Designing a minibinder against the mitotic checkpoint protein Bub3

This site on Bub3 poses two chemical problems at once. Its exposed strand edges offer backbone hydrogen bonds, which need a partner strand in the right register, while the surfaces between them mix nonpolar side chains with charged and polar ones. A binder has to cover the former without stranding the latter. All structures and binding effects described here come from computation, and none has been measured in the laboratory.

Target sequence: MSEPQQRKSYLNSQTRCVECYPNKTGFALGSTDGRVAMDFFDQSESSLEKRYSFKCHRLTEDRGRVAYPVNAIAFHSDRHGTFATGGCDGFVYTWDGEKKKRLFQSPRYPTSIAALSFSKDNNLLAVASSYTYESGKIENEPATKIFIRDVNEVEVKPRH

Starting binder, 82 residues: MIEISASSSEEAAKVVRSVFGNKNVMSVGDVTIAVLESLNGYIVFIFSSSGSLLFVPFKSLEEAEKFAEKLRKKLKELEKSS

In silico complex, binder last:
């Protein structure tokens, strides 16, 4: 058995979720403060140079920018570098991981995104809309729903 | 578009992960345990609110899943005794 490794998260904030890349070379981390980090299992110089993080799931509200936890990450297995994120702000975004750009913003779901998954054929996206208690108990908690919808090409097709 | 009701966020997340994603992720308290496939085998990835990441490599899925389940059970025992 190889020895276990311990690393400091590339995010300086608390990790909320993890998802492995389709090509199995690395993983994405979502944070409690509206960040995603793209990292690698290999610690070669070339792999370390490819690491990056970005801000997401941050909204302008009454008192300024509010950062929401990123609860879910899902990779589109057929579109190299394309992935989705779901946050406590109720949004799902899709990203071009190679160009580091947002591709699509969903309509706002009733409450926090608790989980995301693409179907095996990538034609459907399952979205769990359920409050995850990031702010403690709340009044009039929205009902927990699972939405299953078609994935349109515009949501996942990388731009040139 | 299909809309399905669920009784809790945990139930909803489990359905989404298992029906579509087939993800092997488990949690006890603030500790998350995930079995990830790598190019050369499998990694049990462990993290908590402390910000540290632990990577435990395995050659097979069966070994990784056995380790993850054993760890989950031991964490459950410790949670009960505190």
């Amino acid at each position: 058995m190889s020895e276990p490794q311990q690393r400091k998260s590339y995010l300086n904030s608390q990790t909320r979720c993890v998802e492995c890349y389709p090509n199995k070379t690395g993983f994405a981390l979502g944070s409690t403060d509206g960040r995603v980090a793209m990292d690698f299992f290999d610690q070669s110089e070339s792999s370390l140079e490819k690491r990056y993080s970005f801000k997401c799931h941050r909204l302008t509200e009454d008192r300024g920018r509010v950062a929401y936890p990123v609860n879910a990450i899902a990779f589109h297995s057929d579109r190299h570098g394309t992935f989705a994120t779901g946050g406590c702000d109720g949004f799902v975004y899709t990203w071009d991981g190679e160009k580091k750009k947002r591709l699509f913003q969903s309509p706002r779901y009733p409450t926090s995104i608790a989980a995301l998954s693409f179907s095996k054929d990538n034609n459907l996206l399952a979205v769990a809309s359920s409050y995850t208690y990031e702010s403690g108990k709340i009044e009039n908690e929205p009902a927990t729903k699972i939405f299953i919808r078609d994935v349109n090409e515009v949501e996942v097709k990388p731009r040139h | 578009m299909i809309e399905i009701s669920a009784s809790s966020s945990e139930e909803a997340a489990k359905v989404v992960r298992s029906v579509f994603g087939n993800k092997n992720v488990m949690s006890v308290g603030d500790v998350t345990i995930a079995v990830l496939e790598s190019l050369n085998g499998y990694i049990v990835f462990i993290f908590s609110s402390s910000g540290s990441l632990l990577f435990v490599p395995f050659k097979s899925l069966e070994e990784a899943e056995k380790f993850a389940e054993k760890l989950r059970k031991k964490l459950k025992e410790l949670e009960k005794s505190s």

At the start, the binder's first strand pairs with the target backbone at Thr144, Ile146 and Ile148, and its fifth strand pairs with target Gln5, Arg7 and Ser9. Its first helix and the following loop lie over the target strands around Ser117 and Ala126, while its third and fourth strands face target Val18, Cys20 and Phe41. Each round applies edits to the best design so far, called the reference, and is compared with it. Edits always refer to binder positions.

Round 1 makes I4L+S38A, and predicted affinity rises. In the binder's first strand, Leu4 keeps the backbone hydrogen bond that isoleucine makes with target Ile146 and adds side-chain packing against it. In the third strand, Ala38 rests on target Phe41 as serine does, but without a hydroxyl to satisfy. Either could improve the nonpolar fit, although the hydrogen bond from binder Ala6 to target Thr144 is lost. This design becomes the reference.

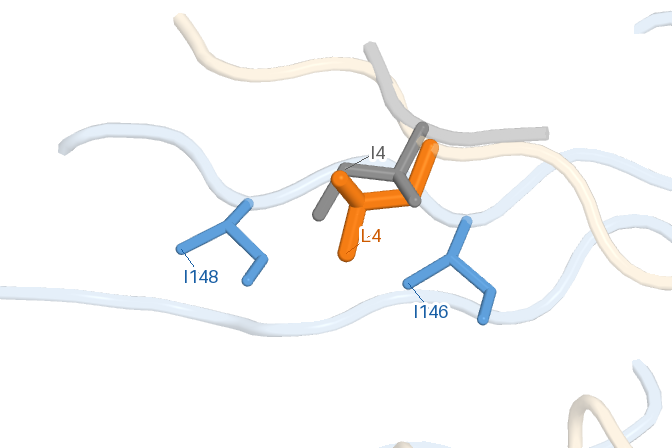
The I4L edit beside target Ile146 and Ile148, with the old side chain in gray, the new one in orange and target residues in blue. In every panel, a dashed line is a polar contact in that particular model; the text follows the consensus of the predictions, so the two can differ.

Round 2 tries T32V+L53T, which comes out far behind in the prediction. In the reference, Leu53 of the binder's fifth strand pairs with the backbone of target Arg7 and packs against target Ser9 and Leu29. The shorter, more polar threonine keeps only the backbone bond. Binder Val32 merely grazes target Arg16, so the lost leucine packing is the likelier cause. The reference stands.

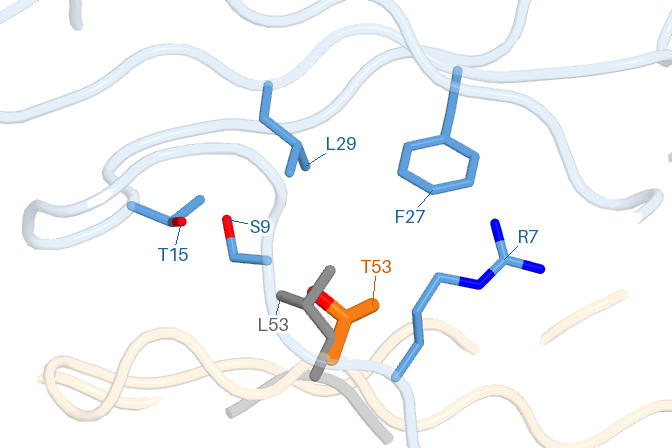
The L53T edit with target Arg7, Ser9, Thr15, Phe27 and Leu29.

With R17E+F20K in round 3, the modelled interaction gets weaker. Binder Phe20, in the loop after the first helix, covers target Ser117, Phe118, Ser119, Leu124 and Ala126. Lysine trades all of this for a salt bridge with target Glu19, and an exposed ion pair probably cannot replace a buried ring. Binder position 17 hardly reaches the target with either charge. Neither edit is kept.

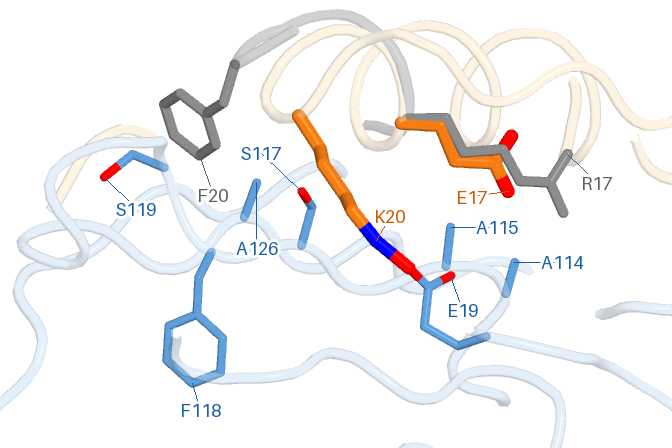
The F20K and R17E edits near target Glu19, Ala114, Ala115, Ser117, Phe118 and Ala126.

Round 4 combines L4V+A12F+A38R+L39F and is predicted to be very harmful. The complex cannot be modelled reliably, so there are no new contacts to read. In the reference, binder Leu4 and Ala12 both sit against target Ile146, Ala38 against target Phe41, and Leu39 against target Lys24. Replacing two alanines with bulky residues may overfill the interface, but the four edits cannot be separated, and all are dropped.

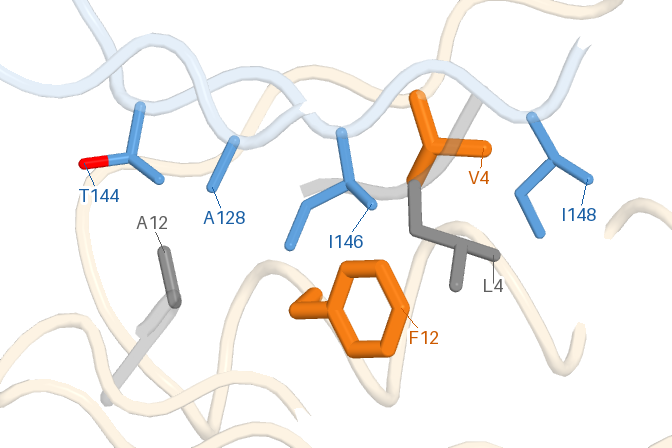
The L4V and A12F edits with target Ala128, Thr144, Ile146 and Ile148.

In round 5, A12V+L53R makes predicted affinity fall sharply, again leaving the binder's placement uncertain. Valine adds a branched side chain where the binder's helix meets target Ile146, and arginine brings a charge where leucine lies on target Ser9 and Leu29. Crowding at one site or a poorly solvated charge at the other could be responsible. The reference is unchanged.

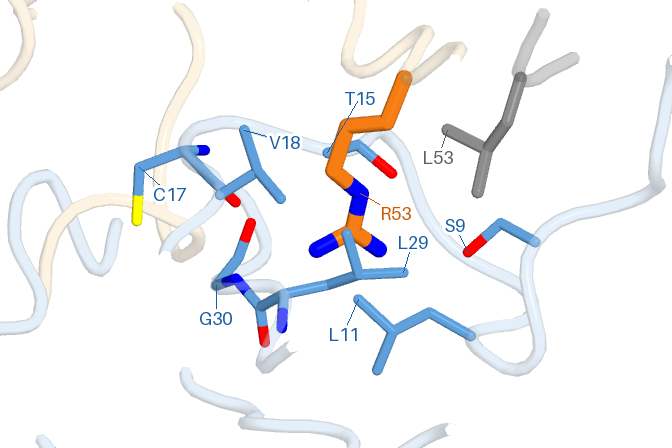
The L53R edit, laid onto the earlier design's pose, with target Ser9, Leu11, Thr15, Val18 and Leu29.

Round 6 introduces F20L+I43N, and the modelled interaction gets much weaker. Binder Leu20 retains most of the phenylalanine's contacts but no longer reaches target Leu124. In the binder's fourth strand, Ile43 packs on target Phe41, whereas the polar Asn43 only brushes it. Both edits remove nonpolar surface, which plausibly explains the result, and both are discarded.

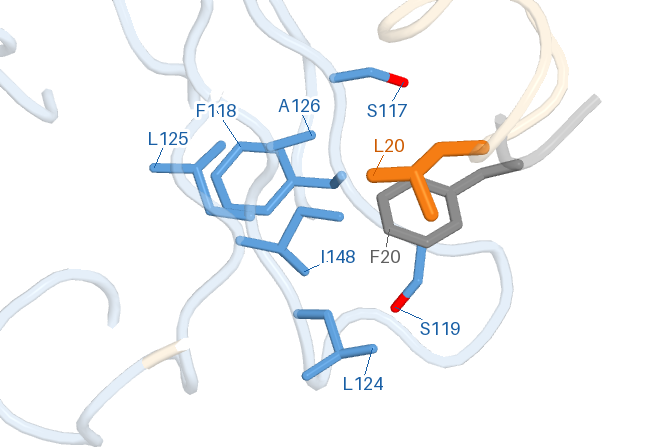
The F20L edit among target Ser117, Phe118, Ser119, Leu124 and Ala126.

Round 7 makes F47A+L54F, and the pair is predicted to be helpful. In the binder's fourth strand, Phe47 spans target Thr15 through Val18, while alanine touches only Thr15. Binder Phe54 lies on target Gln6, as leucine does. Elsewhere, binder Asn22 gains a hydrogen bond to target Ser117, Leu36 reaches target Phe41, and Glu37 forms a salt bridge with target Lys24, while some other contacts disappear. Removing the ring may let the sheet settle differently, but the local contacts do not explain the gain. Both edits enter the reference.

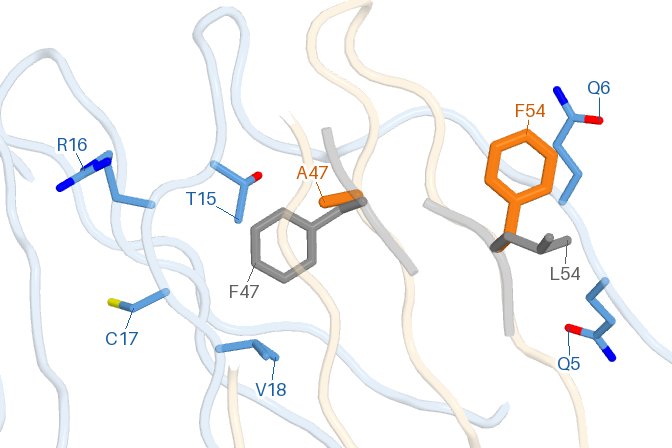
The F47A and L54F edits with target Gln5, Gln6, Thr15, Arg16, Cys17 and Val18.

Predicted affinity falls in round 8, with N24Y+L36D. Leu36, in the binder's third strand, fits against target Val18, Cys20 and Phe41. Aspartate hydrogen-bonds to the Cys20 backbone, but it loses the other two contacts and puts a negative charge near target Glu19. Binder Tyr24 also gives up the asparagine's hydrogen bond to Glu19. Repulsion and lost contacts probably both contribute, and the edits are set aside.

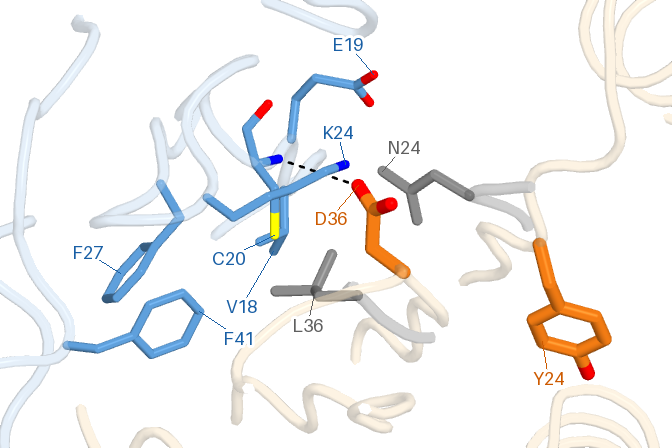
The L36D and N24Y edits near target Val18, Glu19, Cys20, Lys24 and Phe41.

Round 9 tests L4V+E37R, which comes out behind in the prediction. Binder Val4 preserves the backbone bond to target Ile146 but lacks the leucine's packing on it. Binder Arg37 loses the salt bridge that glutamate makes with target Lys24 and is left barely in contact, as might be expected of two positive side chains. Either loss could matter, and the reference stays.

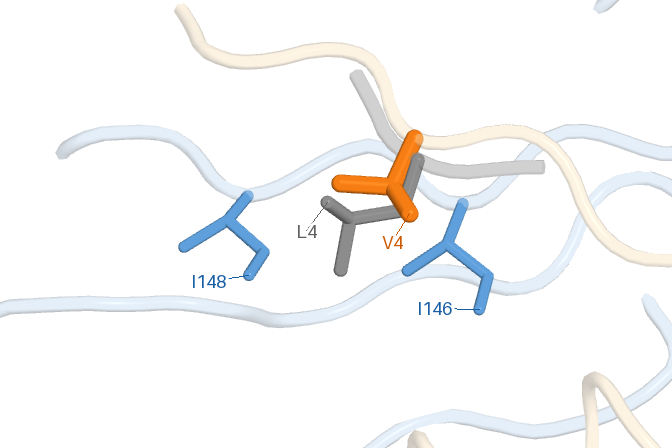
The L4V edit beside target Ile146 and Ile148.

Round 10 brings S5D+S9Q+R17N+T32V, and the modelled interaction gets stronger. Binder Asp5 turns a hydrogen bond with target Lys145 into a salt bridge. In the first helix, binder Ser9 makes a backbone hydrogen bond to target Ser130, whereas the longer glutamine packs across Ala114, Ser130 and Thr132. Binder Asn17 remains marginal, and Val32 exchanges a hydrogen bond to the target Thr15 backbone for packing on Arg16. Better charge matching and wider coverage are plausible reasons, though no edit is isolated. All four are carried forward, and the presence of T32V here adds to the suspicion that L53T drives the loss in round 2.

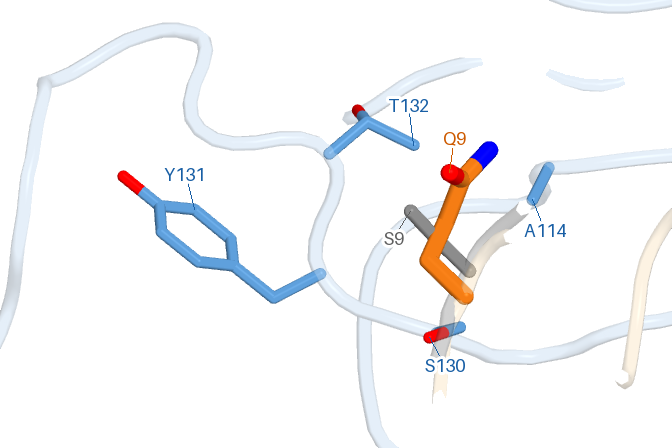
The S9Q edit with target Ala114, Ser130, Tyr131 and Thr132.

In round 11, V15P+L53R is predicted to be strongly harmful, and no dependable bound structure emerges. Binder Val15 packs on target Ile146 from within the first helix, which proline is likely to distort. Arginine again displaces the binder leucine beside target Ser9. Both designs carrying L53R fare badly, but each has a second suspect edit. The reference is retained.

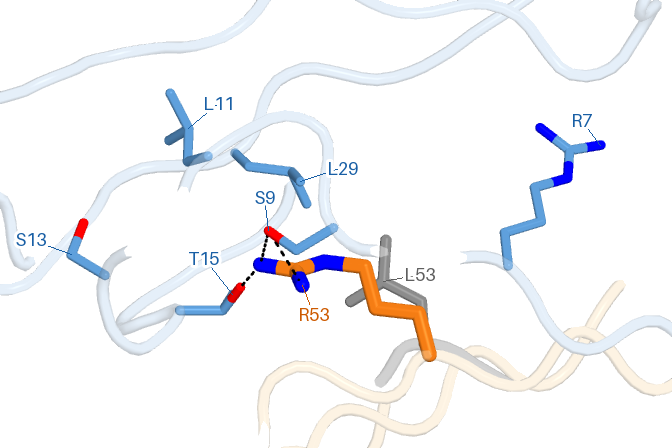
The L53R edit with target Arg7, Ser9, Leu11, Ser13, Thr15 and Leu29.

Round 12 makes Q9M+F54M, which is predicted to be harmless but brings no clear gain. Binder Met9 keeps the contacts with target Ser130 and Thr132 while losing Ala114, and Met54 takes the ring's place on target Gln6. Both positions appear to tolerate a long, flexible side chain. The reference keeps Gln9 and Phe54.

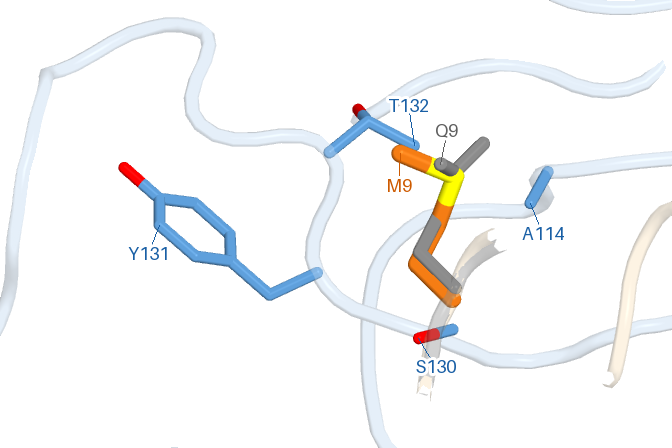
The Q9M edit with target Ala114, Ser130, Tyr131 and Thr132.

With N24I+L53I+V56G+R72K in round 13, predicted affinity falls. The binder's fifth strand slips by one residue, so that its Ser52 pairs with target Arg7 and its Phe54 with target Gln5. Binder Ile53 now lies on target Gln6, and the bond from binder Gly51 to target Ser9 is gone. The branching of isoleucine or the flexibility of Gly56 might encourage this shift, while binder positions 24 and 72 make no lasting target contact before or after. None of the edits is adopted.

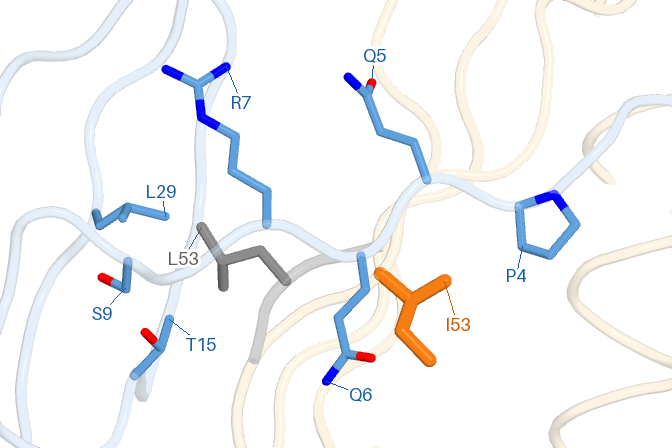
The L53I edit with target Pro4, Gln5, Gln6, Arg7 and Ser9.

Round 14 applies I43T+F55K and comes out well behind in the prediction, a large loss. Binder Phe55 packs against target Met1, Gln5, Arg7, Phe27 and Phe41. Lysine keeps just the backbone bond to Gln5 and places its positive charge close to Arg7. Binder Thr43 loses target Met1 and scarcely reaches Phe41. Together the edits seem to dismantle the nonpolar cluster around that ring, so the reference remains.

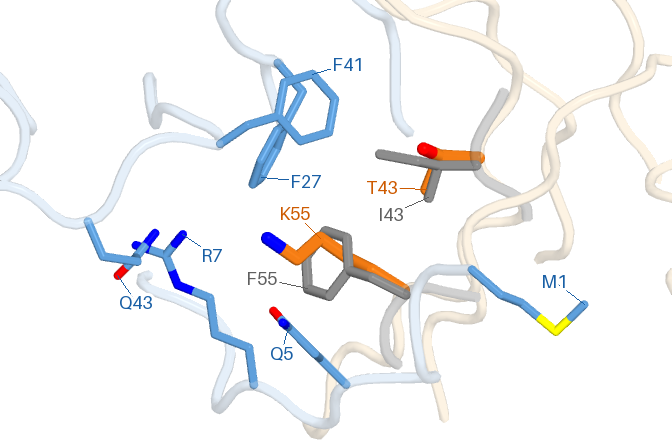
The F55K and I43T edits near target Met1, Gln5, Arg7, Phe27 and Phe41.

Round 15 makes Q9P+F45A+S52D+L53T, and the modelled interaction gets weaker. Binder Pro9 shifts its contacts to target Tyr131, Thr132 and Tyr133, and Asp52 gains a hydrogen bond to target Gln6. However, binder Ala45 largely abandons the phenylalanine's packing on target Val18 and Leu29, and Thr53 again loses the contact with target Ser9. The lost packing probably outweighs the gains, and these edits are not kept.

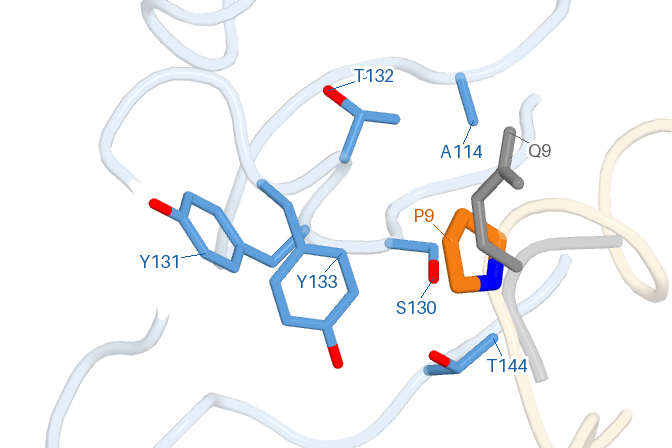
The Q9P edit with target Ala114, Ser130, Tyr131, Thr132 and Tyr133.

The best design overall is the reference from round 10, carrying I4L+S5D+S9Q+R17N+T32V+S38A+F47A+L54F. It comes out far ahead of the starting binder in the prediction, with a confidently modelled interface.

Final binder: MIELDASSQEEAAKVVNSVFGNKNVMSVGDVVIAVLEALNGYIVFIASSSGSLFFVPFKSLEEAEKFAEKLRKKLKELEKSS

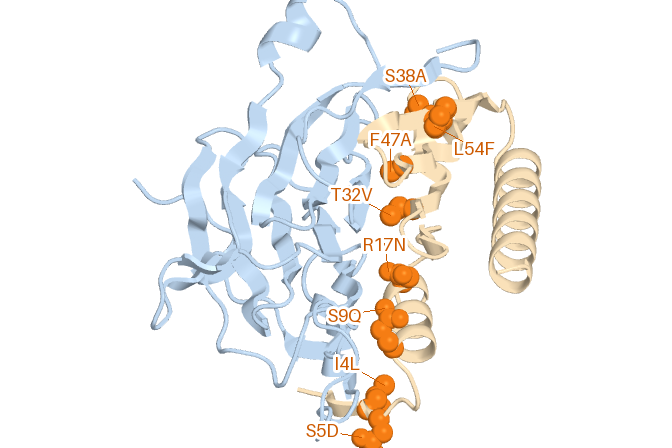
The whole final complex, with the target in pale blue, the binder in pale orange and the side chains that differ from the start as orange spheres.

The predictions favor a binder that pairs with both target strand edges, through its positions 2, 4 and 6 on one side and 51, 53 and 55 on the other, and fills the space between with nonpolar side chains. Binder Phe20 covers the patch around target Leu124 and Ala126, with Val16 packed nearby. Binder Leu36, Ile43 and Phe55 gather around target Phe41, and Phe45 covers target Val18 and Leu29. Leucine is preferred at binder positions 4 and 53, and alanine at 12 and 38. Bulk is not needed everywhere, since alanine serves at 47, and positions 9 and 54 accept methionine.

The favored charges complement the target: binder Asp5 with target Lys145, binder Glu37 with target Lys24, and binder Lys23 with target Glu19. Because every round changes several residues, the preference at any single position is an inference. With that caution, the predictions argue against shrinking the main nonpolar anchors or making them polar, crowding position 12, putting proline at 15, shifting the fifth strand's register, and placing like charges beside target Arg7, Glu19 or Lys24.